This site asks an antibody to handle two kinds of chemistry at once: a helix carrying both acidic and basic side chains lies beside a strand of hydrophobic ones. The target is an RTX toxin-activating lysine-acyltransferase from Rhodobacterales. All structures and outcomes here were predicted computationally, and none was checked by experiment.

Target sequence: MTDQKGTFPTVDAQTFASVMGQAVWLMAMSKDHRELPIKTVEELLSPAILLKQFRLYSQGKQPLAFVIWASVSDEIKARLDSGGKLQELTEWRSGANIVVVECISPLHPADTFIEKFMASAQEAQANA

Starting antibody Fv: VH: EVQLVQSGAEVKKPGASVKVSCKASGYTDIFDAMHWVRQAPGQGLEWIGGITLDDGTGIYRRKFQGRVTMTADTSTSTVYMELSSLRSEDTAVYYCARRYKTAFGYWGQGTLVTVSS VL: DVQVTQSPSSLSASVGDRVTITCRSSQSLYVIPGRQLLSWYLHKPGKAPQLLIYEASNRASGVPDRFSGSGSGTDFTLTISSLQPEDFATYYCMQSVSYPRTFGQGTKVEIK

Predicted starting complex, target first:
């Protein structure tokens, strides 16, 4: 399990492709995500992976869930809470509000991994 | 549907330990936590902690750190909460609870633990 | 830790009355876009707590439609539109944004 600060320090092309492949694999298995247009890969997955603002949960070599998060301003948080989307790469790091943007979890309830992410993020903040 | 069945009432003396069990049946997910909540007489609901079955990681409320241990037996779908160094103020009904969406939707029947000299 | 505070601590009401209970959080309960991680429970002596409302406004399965939840951010309300004899109980809110999970102090609804 990778965390946002210490488990994915550098994104090279091979690592990017590996993470992207696993995220797309999870999307293809997910009833909630398999019908999304392919542009979702560029609009959602690419920014998350490039910024290292994701958590990939696995059991052995089997990917289980992919959690995407952002740290946003109050203004951006209000937009997201109203059903809007992140529009620019700079918005992903626009402030201090941690939000889960998406969770792809085809085999287990998404809330399970959202809660694991939240606990991990809270622990990291407490140790800072 | 998910059902949670707890062990029976316990009477303990101050300084002793108690171990309460909670057996789940129906759908269970090893990555979800089992939570423990108590209510002392005349008091509100108080979250004690939780444990995930996949790796046995416990998260405890600070006031119980060092006195509470939660363990899981995945072969029997049973979670245990052990509270040590019991005091009279630990007298309470102890509930196990499990997630529905982001709330506690499934509750055990409760276990009364009485601590008296 | 995130604190949630209920108001009032108790109230007296008659069958048929409209009852409103508020819950105020020390910080915003939005973490997942469009979702507010606040839940409401009914608790009677000798029984397990019962989930009434999850994520601020969604009724749990089997909960009568006289129960409704509203609010956003830090201020939340549970409303019982027409109190029934079985509704005399203690009500709790709980936040699930962070650990520890925290409950409000409770609101006891008593017969007048």
């Amino acid at each position: 399990m990778t965390d946002q600060k210490g488990t994915f320090p550098t994104v090279d092309a091979q690592t990017f492709a590996s993470v992207m492949g696993q995220a797309v694999w999870l999307m293809a298995m997910s009833k909630d995500h398999r019908e999304l247009p392919i542009k979702t890969v560029e609009e959602l997955l690419s920014p998350a992976i490039l910024l290292k603002q994701f958590r990939l949960y696995s059991q052995g070599k089997q990917p289980l869930a992919f959690v995407i998060w952002a740290s946003v301003s109050d203004e951006i948080k209000a937009r997201l809470d109203s059903g809007g989307k992140l529009q620019e790469l700079t918005e992903w790091r626009s402030g201090a509000n941690i939000v889960v943007v998406e969770c792809i979890s085809p085999l287990h309830p998404a809330d399970t991994f959202i809660e694991k992410f939240m606990a991990s993020a809270q622990e990291a903040q407490a140790n800072a | 549907e998910v059902q949670l069945v707890q062990s029976g009432a316990e009477v303990k003396k101050p300084g002793a330990s108690v171990k309460v069990s909670c057996k789940a049946s129906g759908y269970t997910d090893i990555f979800d936590a089992m939570h423990w909540v108590r209510q002392a007489p005349g008091q509100g609901l108080e979250w004690i902690g939780g444990i995930t079955l996949d790796d046995g990681t416990g998260i405890y409320r600070r006031k119980f750190q060092g006195r509470v241990t939660m363990t899981a037996d995945t072969s029997t779908s049973t979670v245990y909460m052990e509270l040590s160094s019991l005091r009279s103020e630990d007298t309470a009904v102890y509930y196990c609870a499990r997630r529905y969406k982001t709330a506690f939707g499934y509750w055990g029947q409760g276990t009364l633990v009485t601590v008296s000299s | 830790d995130v604190q949630v505070t209920q108001s009032p601590s108790s109230l007296s009401a008659s069958v048929g009355d409209r009852v409103t209970i508020t819950c105020r959080s020390s910080q915003s309960l939005y973490v997942i876009p469009g979702r507010q991680l606040l839940s409401w429970y009914l608790h009677k002596p000798g029984k397990a707590p019962q989930l009434l409302i999850y994520e601020a406004s969604n009724r749990a399965s089997g909960v009568p439609d006289r129960f409704s939840g509203s609010g956003s951010g830090t201020d939340f309300t549970l409303t019982i539109s027409s109190l029934q004899p079985e509704d005399f109980a203690t009500y709790y809110c709980m936040q699930s944004v962070s650990y520890p999970r925290t409950f409000g102090q409770g609101t006891k609804v008593e017969i007048k």

H: and L: mark the antibody's heavy and light chains, and residues without a prefix belong to the target. Numbering is sequential along each chain. Each variant was compared with the parent sequence, meaning the best design up to that point.

## Variant 1: H:R99->Y

H:R99->Y in CDR-H3 came out far behind in the prediction and was dropped. The arginine had formed a salt bridge with D111 and a hydrogen bond to T112, whereas the tyrosine variant could not be placed reliably. This acidic stretch of helix probably needed the positive charge.

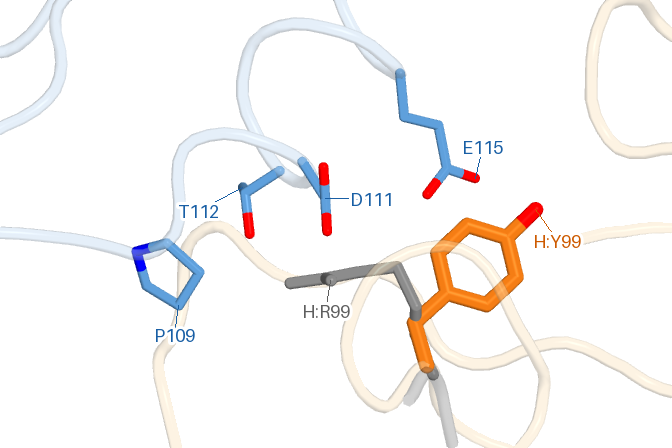
H:R99->Y near P109, D111, T112 and E115, with the old side chain gray, the new one orange and target residues blue. Throughout, dashed lines are the polar contacts of just the one model drawn; only those that persist from model to model count as bonds in the text.

## Variant 2: L:Y99->F

L:Y99->F in CDR-L3 was predicted to boost binding greatly and entered the parent sequence. Phenylalanine kept the contact with A119 and the backbone hydrogen bond to Q122, and also lay against E115. Removing the hydroxyl may have let the ring settle closer to the helix.

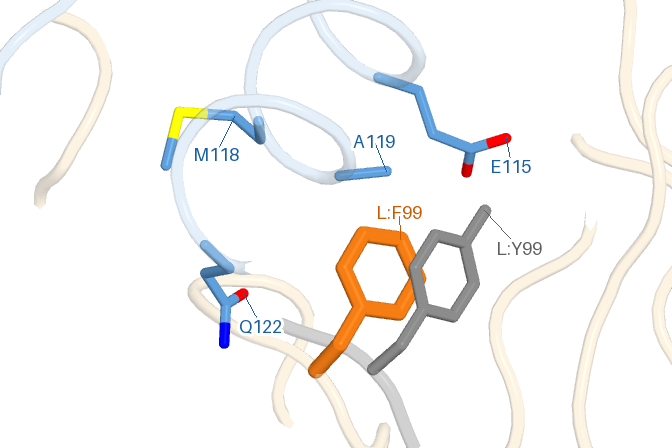
L:Y99->F beside E115, M118, A119 and Q122.

## Variant 3: L:P33->H

The predicted effect of L:P33->H in CDR-L1 was negative, so proline stayed. It had rested on L80, while histidine only grazed E102. The antibody shifted, losing the backbone hydrogen bonds from L:Y30 to K77 and from L:V31 to V100. Proline's rigidity may have helped align this loop.

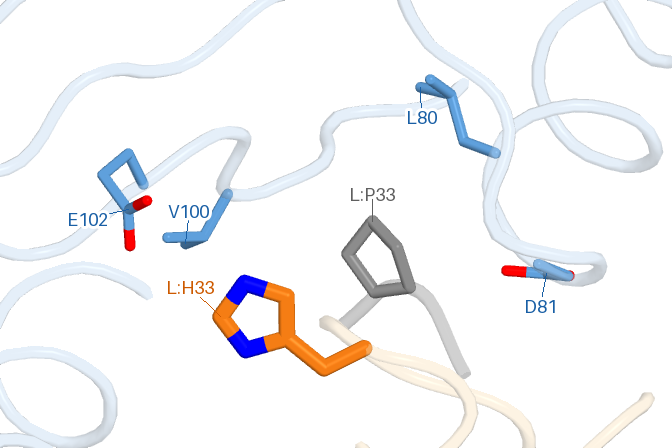
L:P33->H with L80, D81, V100 and E102.

## Variant 4: H:T57->Q

H:T57->Q left the prediction essentially unchanged and was not kept. Neither side chain at this CDR-H2 position made a lasting contact with the target.

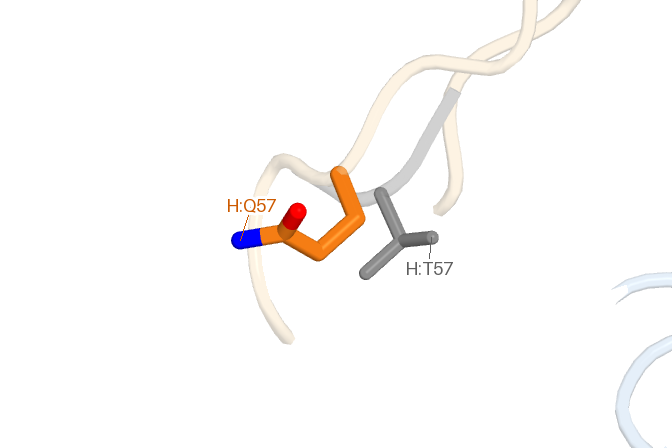
H:T57->Q, with no target residue near enough to draw.

## Variant 5: H:H35->F

H:H35->F in CDR-H1 was expected to hurt badly and was discarded. A hydrogen bond to E115 gave way to simple packing. Putting a nonpolar ring against a carboxylate was probably costly, even though H:R99 gained a salt bridge to that same glutamate.

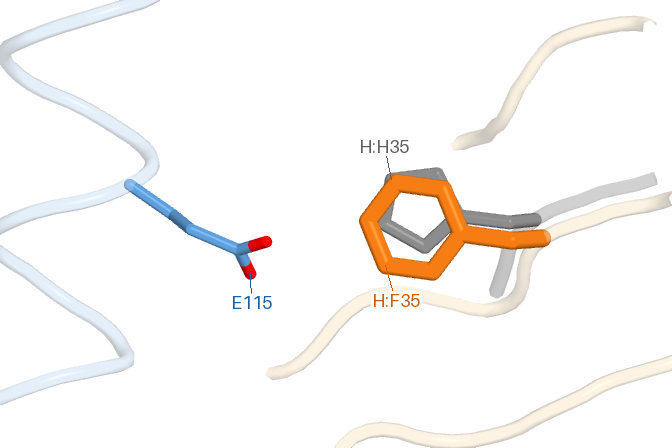
H:H35->F next to E115.

## Variant 6: L:P33->A

With L:P33->A, predicted binding diminished sharply, and the parent sequence stood. The antibody moved, leaving alanine against the target's D32 where proline had touched L80, and H:D32 lost its hold on T112. A more flexible loop could explain effects reaching as far as the heavy chain.

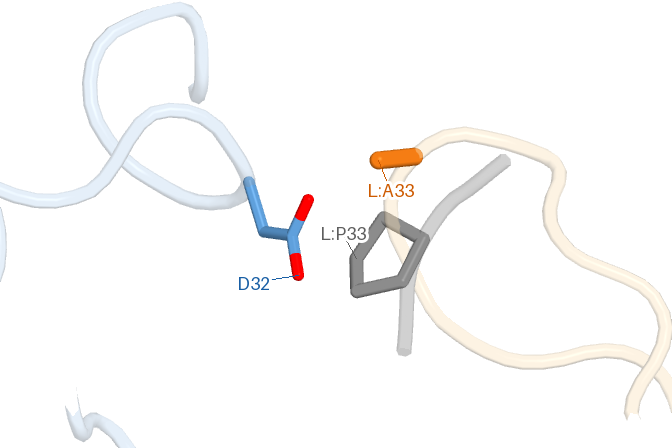
L:P33->A near the target's D32, with the old binder laid onto the new pose.

## Variant 7: H:F31->R

H:F31->R in CDR-H1 came out behind in the prediction and was set aside. Arginine still touched L64 and F113 and added hydrogen bonds to Q59 and, through the backbone, K116, but the H108 contact disappeared. Those bonds perhaps failed to repay the cost of placing a charge among hydrophobic residues.

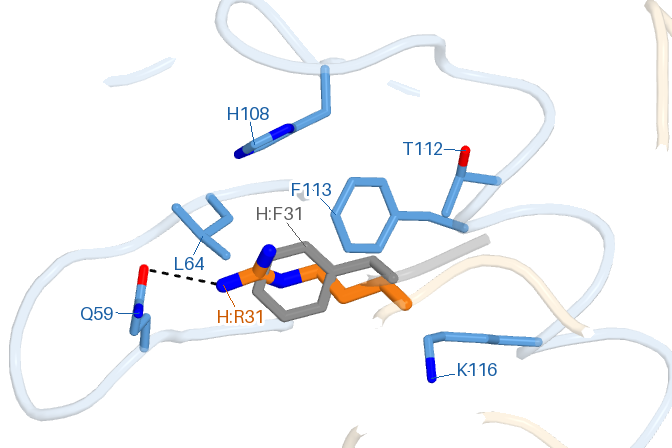
H:F31->R among Q59, L64, H108, F113 and K116.

## Variant 8: H:T102->L

H:T102->L in CDR-H3 was expected to help and was carried forward. Threonine had hardly reached D111, whereas leucine lay against both D111 and E115, plausibly covering the carbon portions of these acidic residues. Nearby contacts also rearranged: H:F31 gained a backbone hydrogen bond to T112 as H:D32 lost its own bond there.

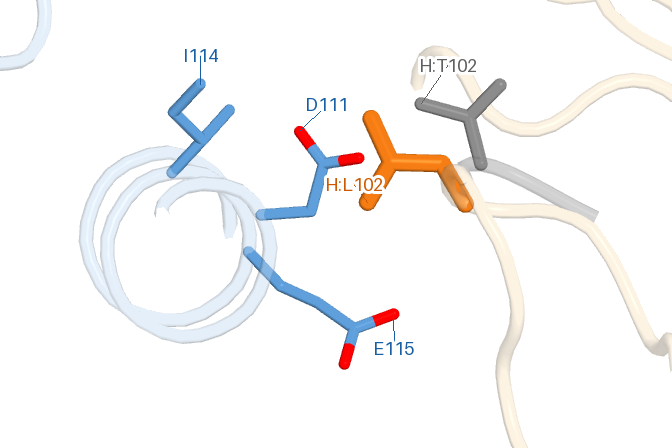
H:T102->L beside D111, I114 and E115.

## Variant 9: L:V31->F

L:V31->F in CDR-L1 came out ahead in the prediction and joined the parent sequence. The backbone pairing with V100 survived, and the ring nestled among I98, V99, V100, I114, F117 and M118. The larger side chain appeared to fill a hydrophobic groove between strand and helix.

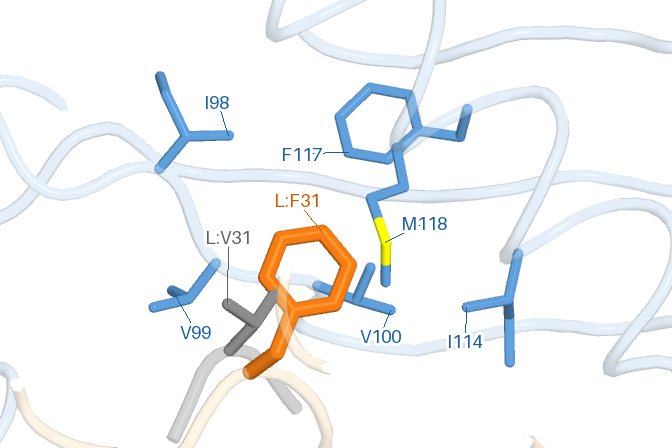
L:V31->F among I98, V99, V100, I114, F117 and M118.

## Variant 10: L:F99->T

L:F99->T had a strongly negative predicted effect, so phenylalanine remained. Threonine preserved the backbone hydrogen bond to Q122 but gave up the packing against E115, M118 and A119. It was presumably too short to cover this face of the helix.

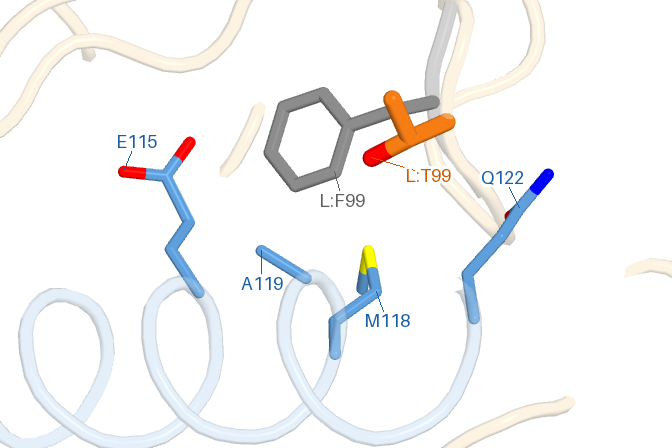
L:F99->T with E115, M118, A119 and Q122.

## Variant 11: L:P33->H

On the updated parent sequence, L:P33->H came out about level and was not adopted. Histidine traded proline's contact with V101 for a hydrogen bond to E102, while L:F31 lost its backbone pairing with V100 and some packing. Gains and losses may have cancelled. The contrast with variant 3 suggested that this change's cost depended on the surrounding sequence.

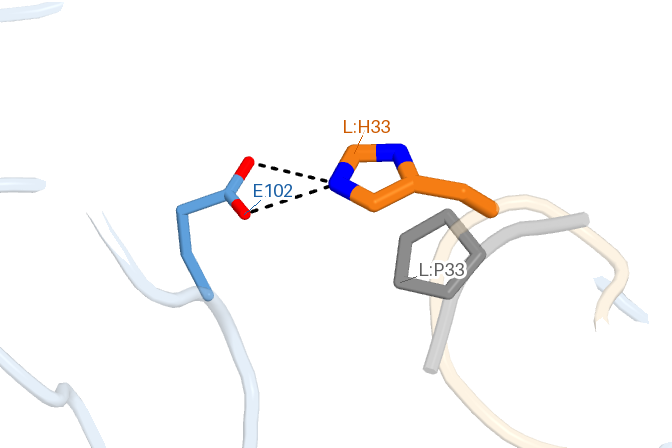
L:P33->H near E102, with the old binder laid onto the new pose.

## Variant 12: L:Q36->K

The prediction was indifferent to L:Q36->K in CDR-L1, and glutamine stayed. Its hydrogen bond to D81 was lost, and lysine only brushed that residue despite the opposite charge. A new bond from L:S28 to D81 may have compensated.

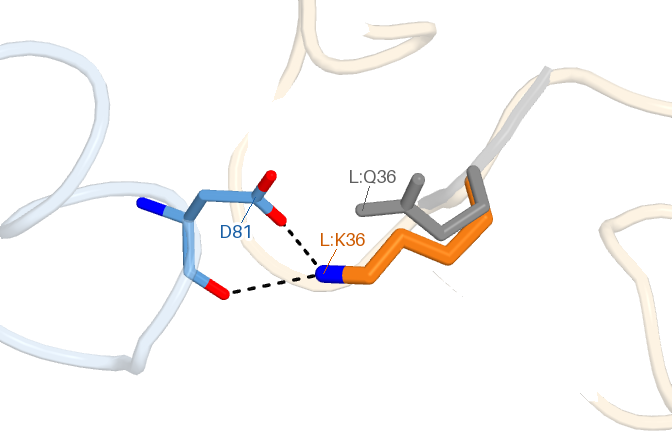
L:Q36->K next to D81.

## Variant 13: H:F31->S

H:F31->S was expected neither to help nor to hurt, and was not retained. Serine kept the backbone hydrogen bond to T112 but lost the ring's packing against L64, H108, T112 and F113. In this parent sequence, the ring apparently mattered less than its contacts implied.

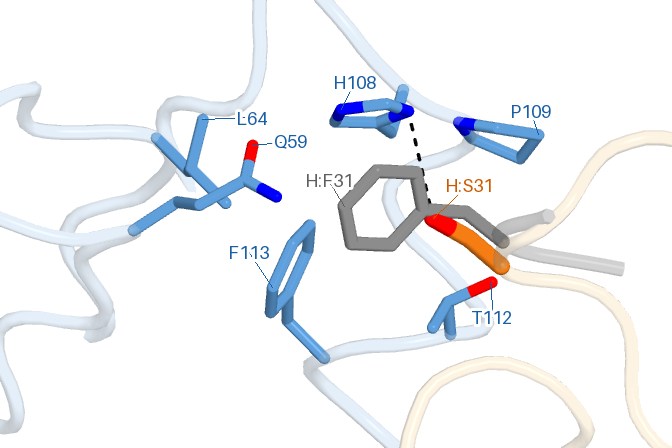
H:F31->S near L64, H108, T112 and F113.

## Variant 14: L:S96->V

L:S96->V in CDR-L3 had a neutral predicted effect and was left out. Serine and valine both merely skimmed M118, so the added hydrophobicity found little to work on.

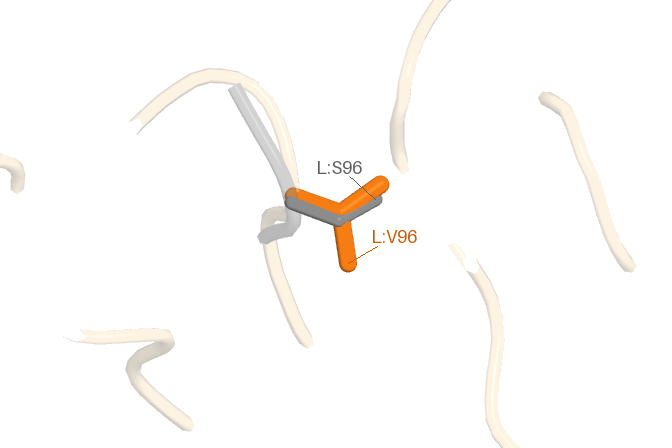
L:S96->V, with no target residue close enough to show.

## Variant 15: L:V97->F

Predicted binding held steady with L:V97->F, also in CDR-L3, and the parent sequence stood. The larger ring made the same marginal contact with M118 as valine had.

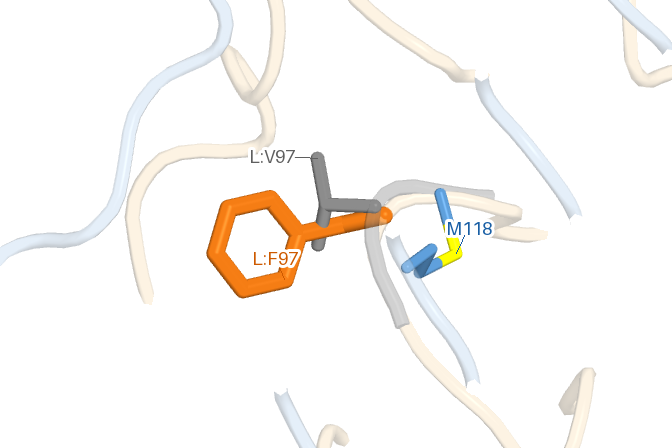
L:V97->F near M118.

## Variant 16: H:L102->H

H:L102->H was predicted to diminish binding greatly and was rejected. Histidine kept leucine's contacts, reached I114, and added a hydrogen bond to E115 and a backbone one to D111. However, L:R35 lost its salt bridge to D111, L:F99 left E115, and H:I59 left A119. Disturbing these neighbors may have outweighed the gains, though the contacts alone did not explain so large a drop.

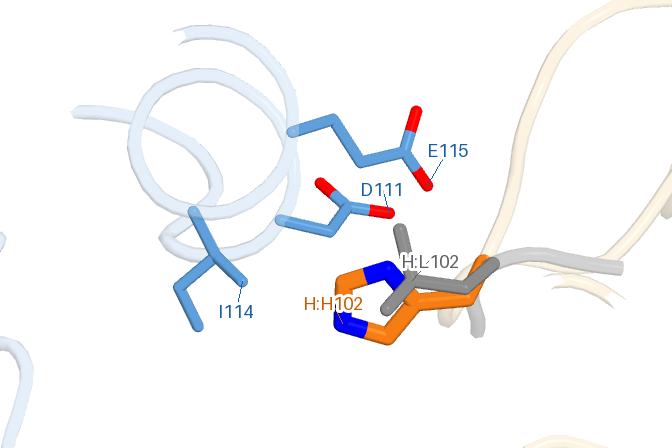
H:L102->H beside D111, I114 and E115.

## Variant 17: H:T52->D

H:T52->D in CDR-H2 roughly tied with the parent sequence and was not kept. Packing against K116 became a salt bridge. Since H:D54 and H:D55 already paired with that lysine, another acid probably had little to add.

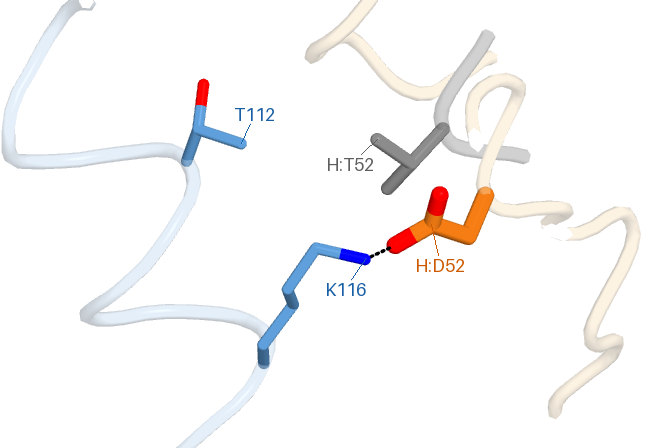
H:T52->D with T112 and K116.

## What this target wants

The best design combined L:Y99->F + H:T102->L + L:V31->F. It came out far ahead of the start in the prediction, with a confidently modelled interface.

Final sequence: VH: EVQLVQSGAEVKKPGASVKVSCKASGYTDIFDAMHWVRQAPGQGLEWIGGITLDDGTGIYRRKFQGRVTMTADTSTSTVYMELSSLRSEDTAVYYCARRYKLAFGYWGQGTLVTVSS VL: DVQVTQSPSSLSASVGDRVTITCRSSQSLYFIPGRQLLSWYLHKPGKAPQLLIYEASNRASGVPDRFSGSGSGTDFTLTISSLQPEDFATYYCMQSVSFPRTFGQGTKVEIK

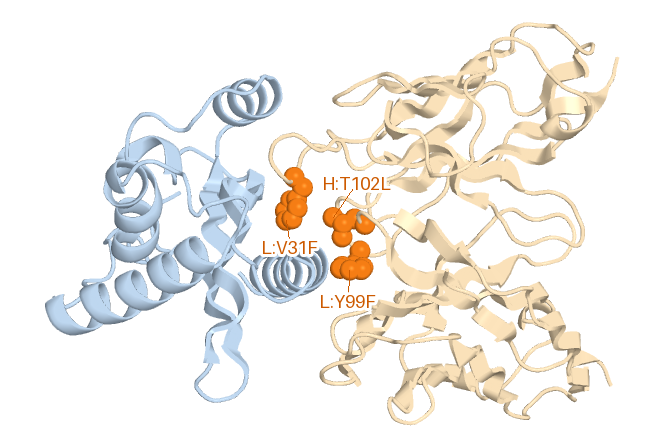
The final complex, with the target pale blue, the binder pale orange and side chains that differ from the start as orange spheres.

The predictions favored nonpolar side chains where they could lie closely against the target: phenylalanine at L:31 in the groove between strand and helix, phenylalanine at L:99 over E115, M118 and A119, and leucine at H:102 against D111 and E115. They also favored polar partners for the helix's acids, especially H:R99 and H:H35. Salt bridges from L:R35 to D111, L:R101 to E115, and H:D54 and H:D55 to K116 completed the modelled interface, although those positions were never varied. Proline was the safest residue tried at L:33.

The changes to avoid, by these predictions, were tyrosine at H:99 or phenylalanine at H:35 in place of those polar partners, a small side chain at L:99, alanine at L:33, histidine at H:102 and arginine at H:31. Extra bulk at the fringe and extra charges near already satisfied partners brought no expected gain.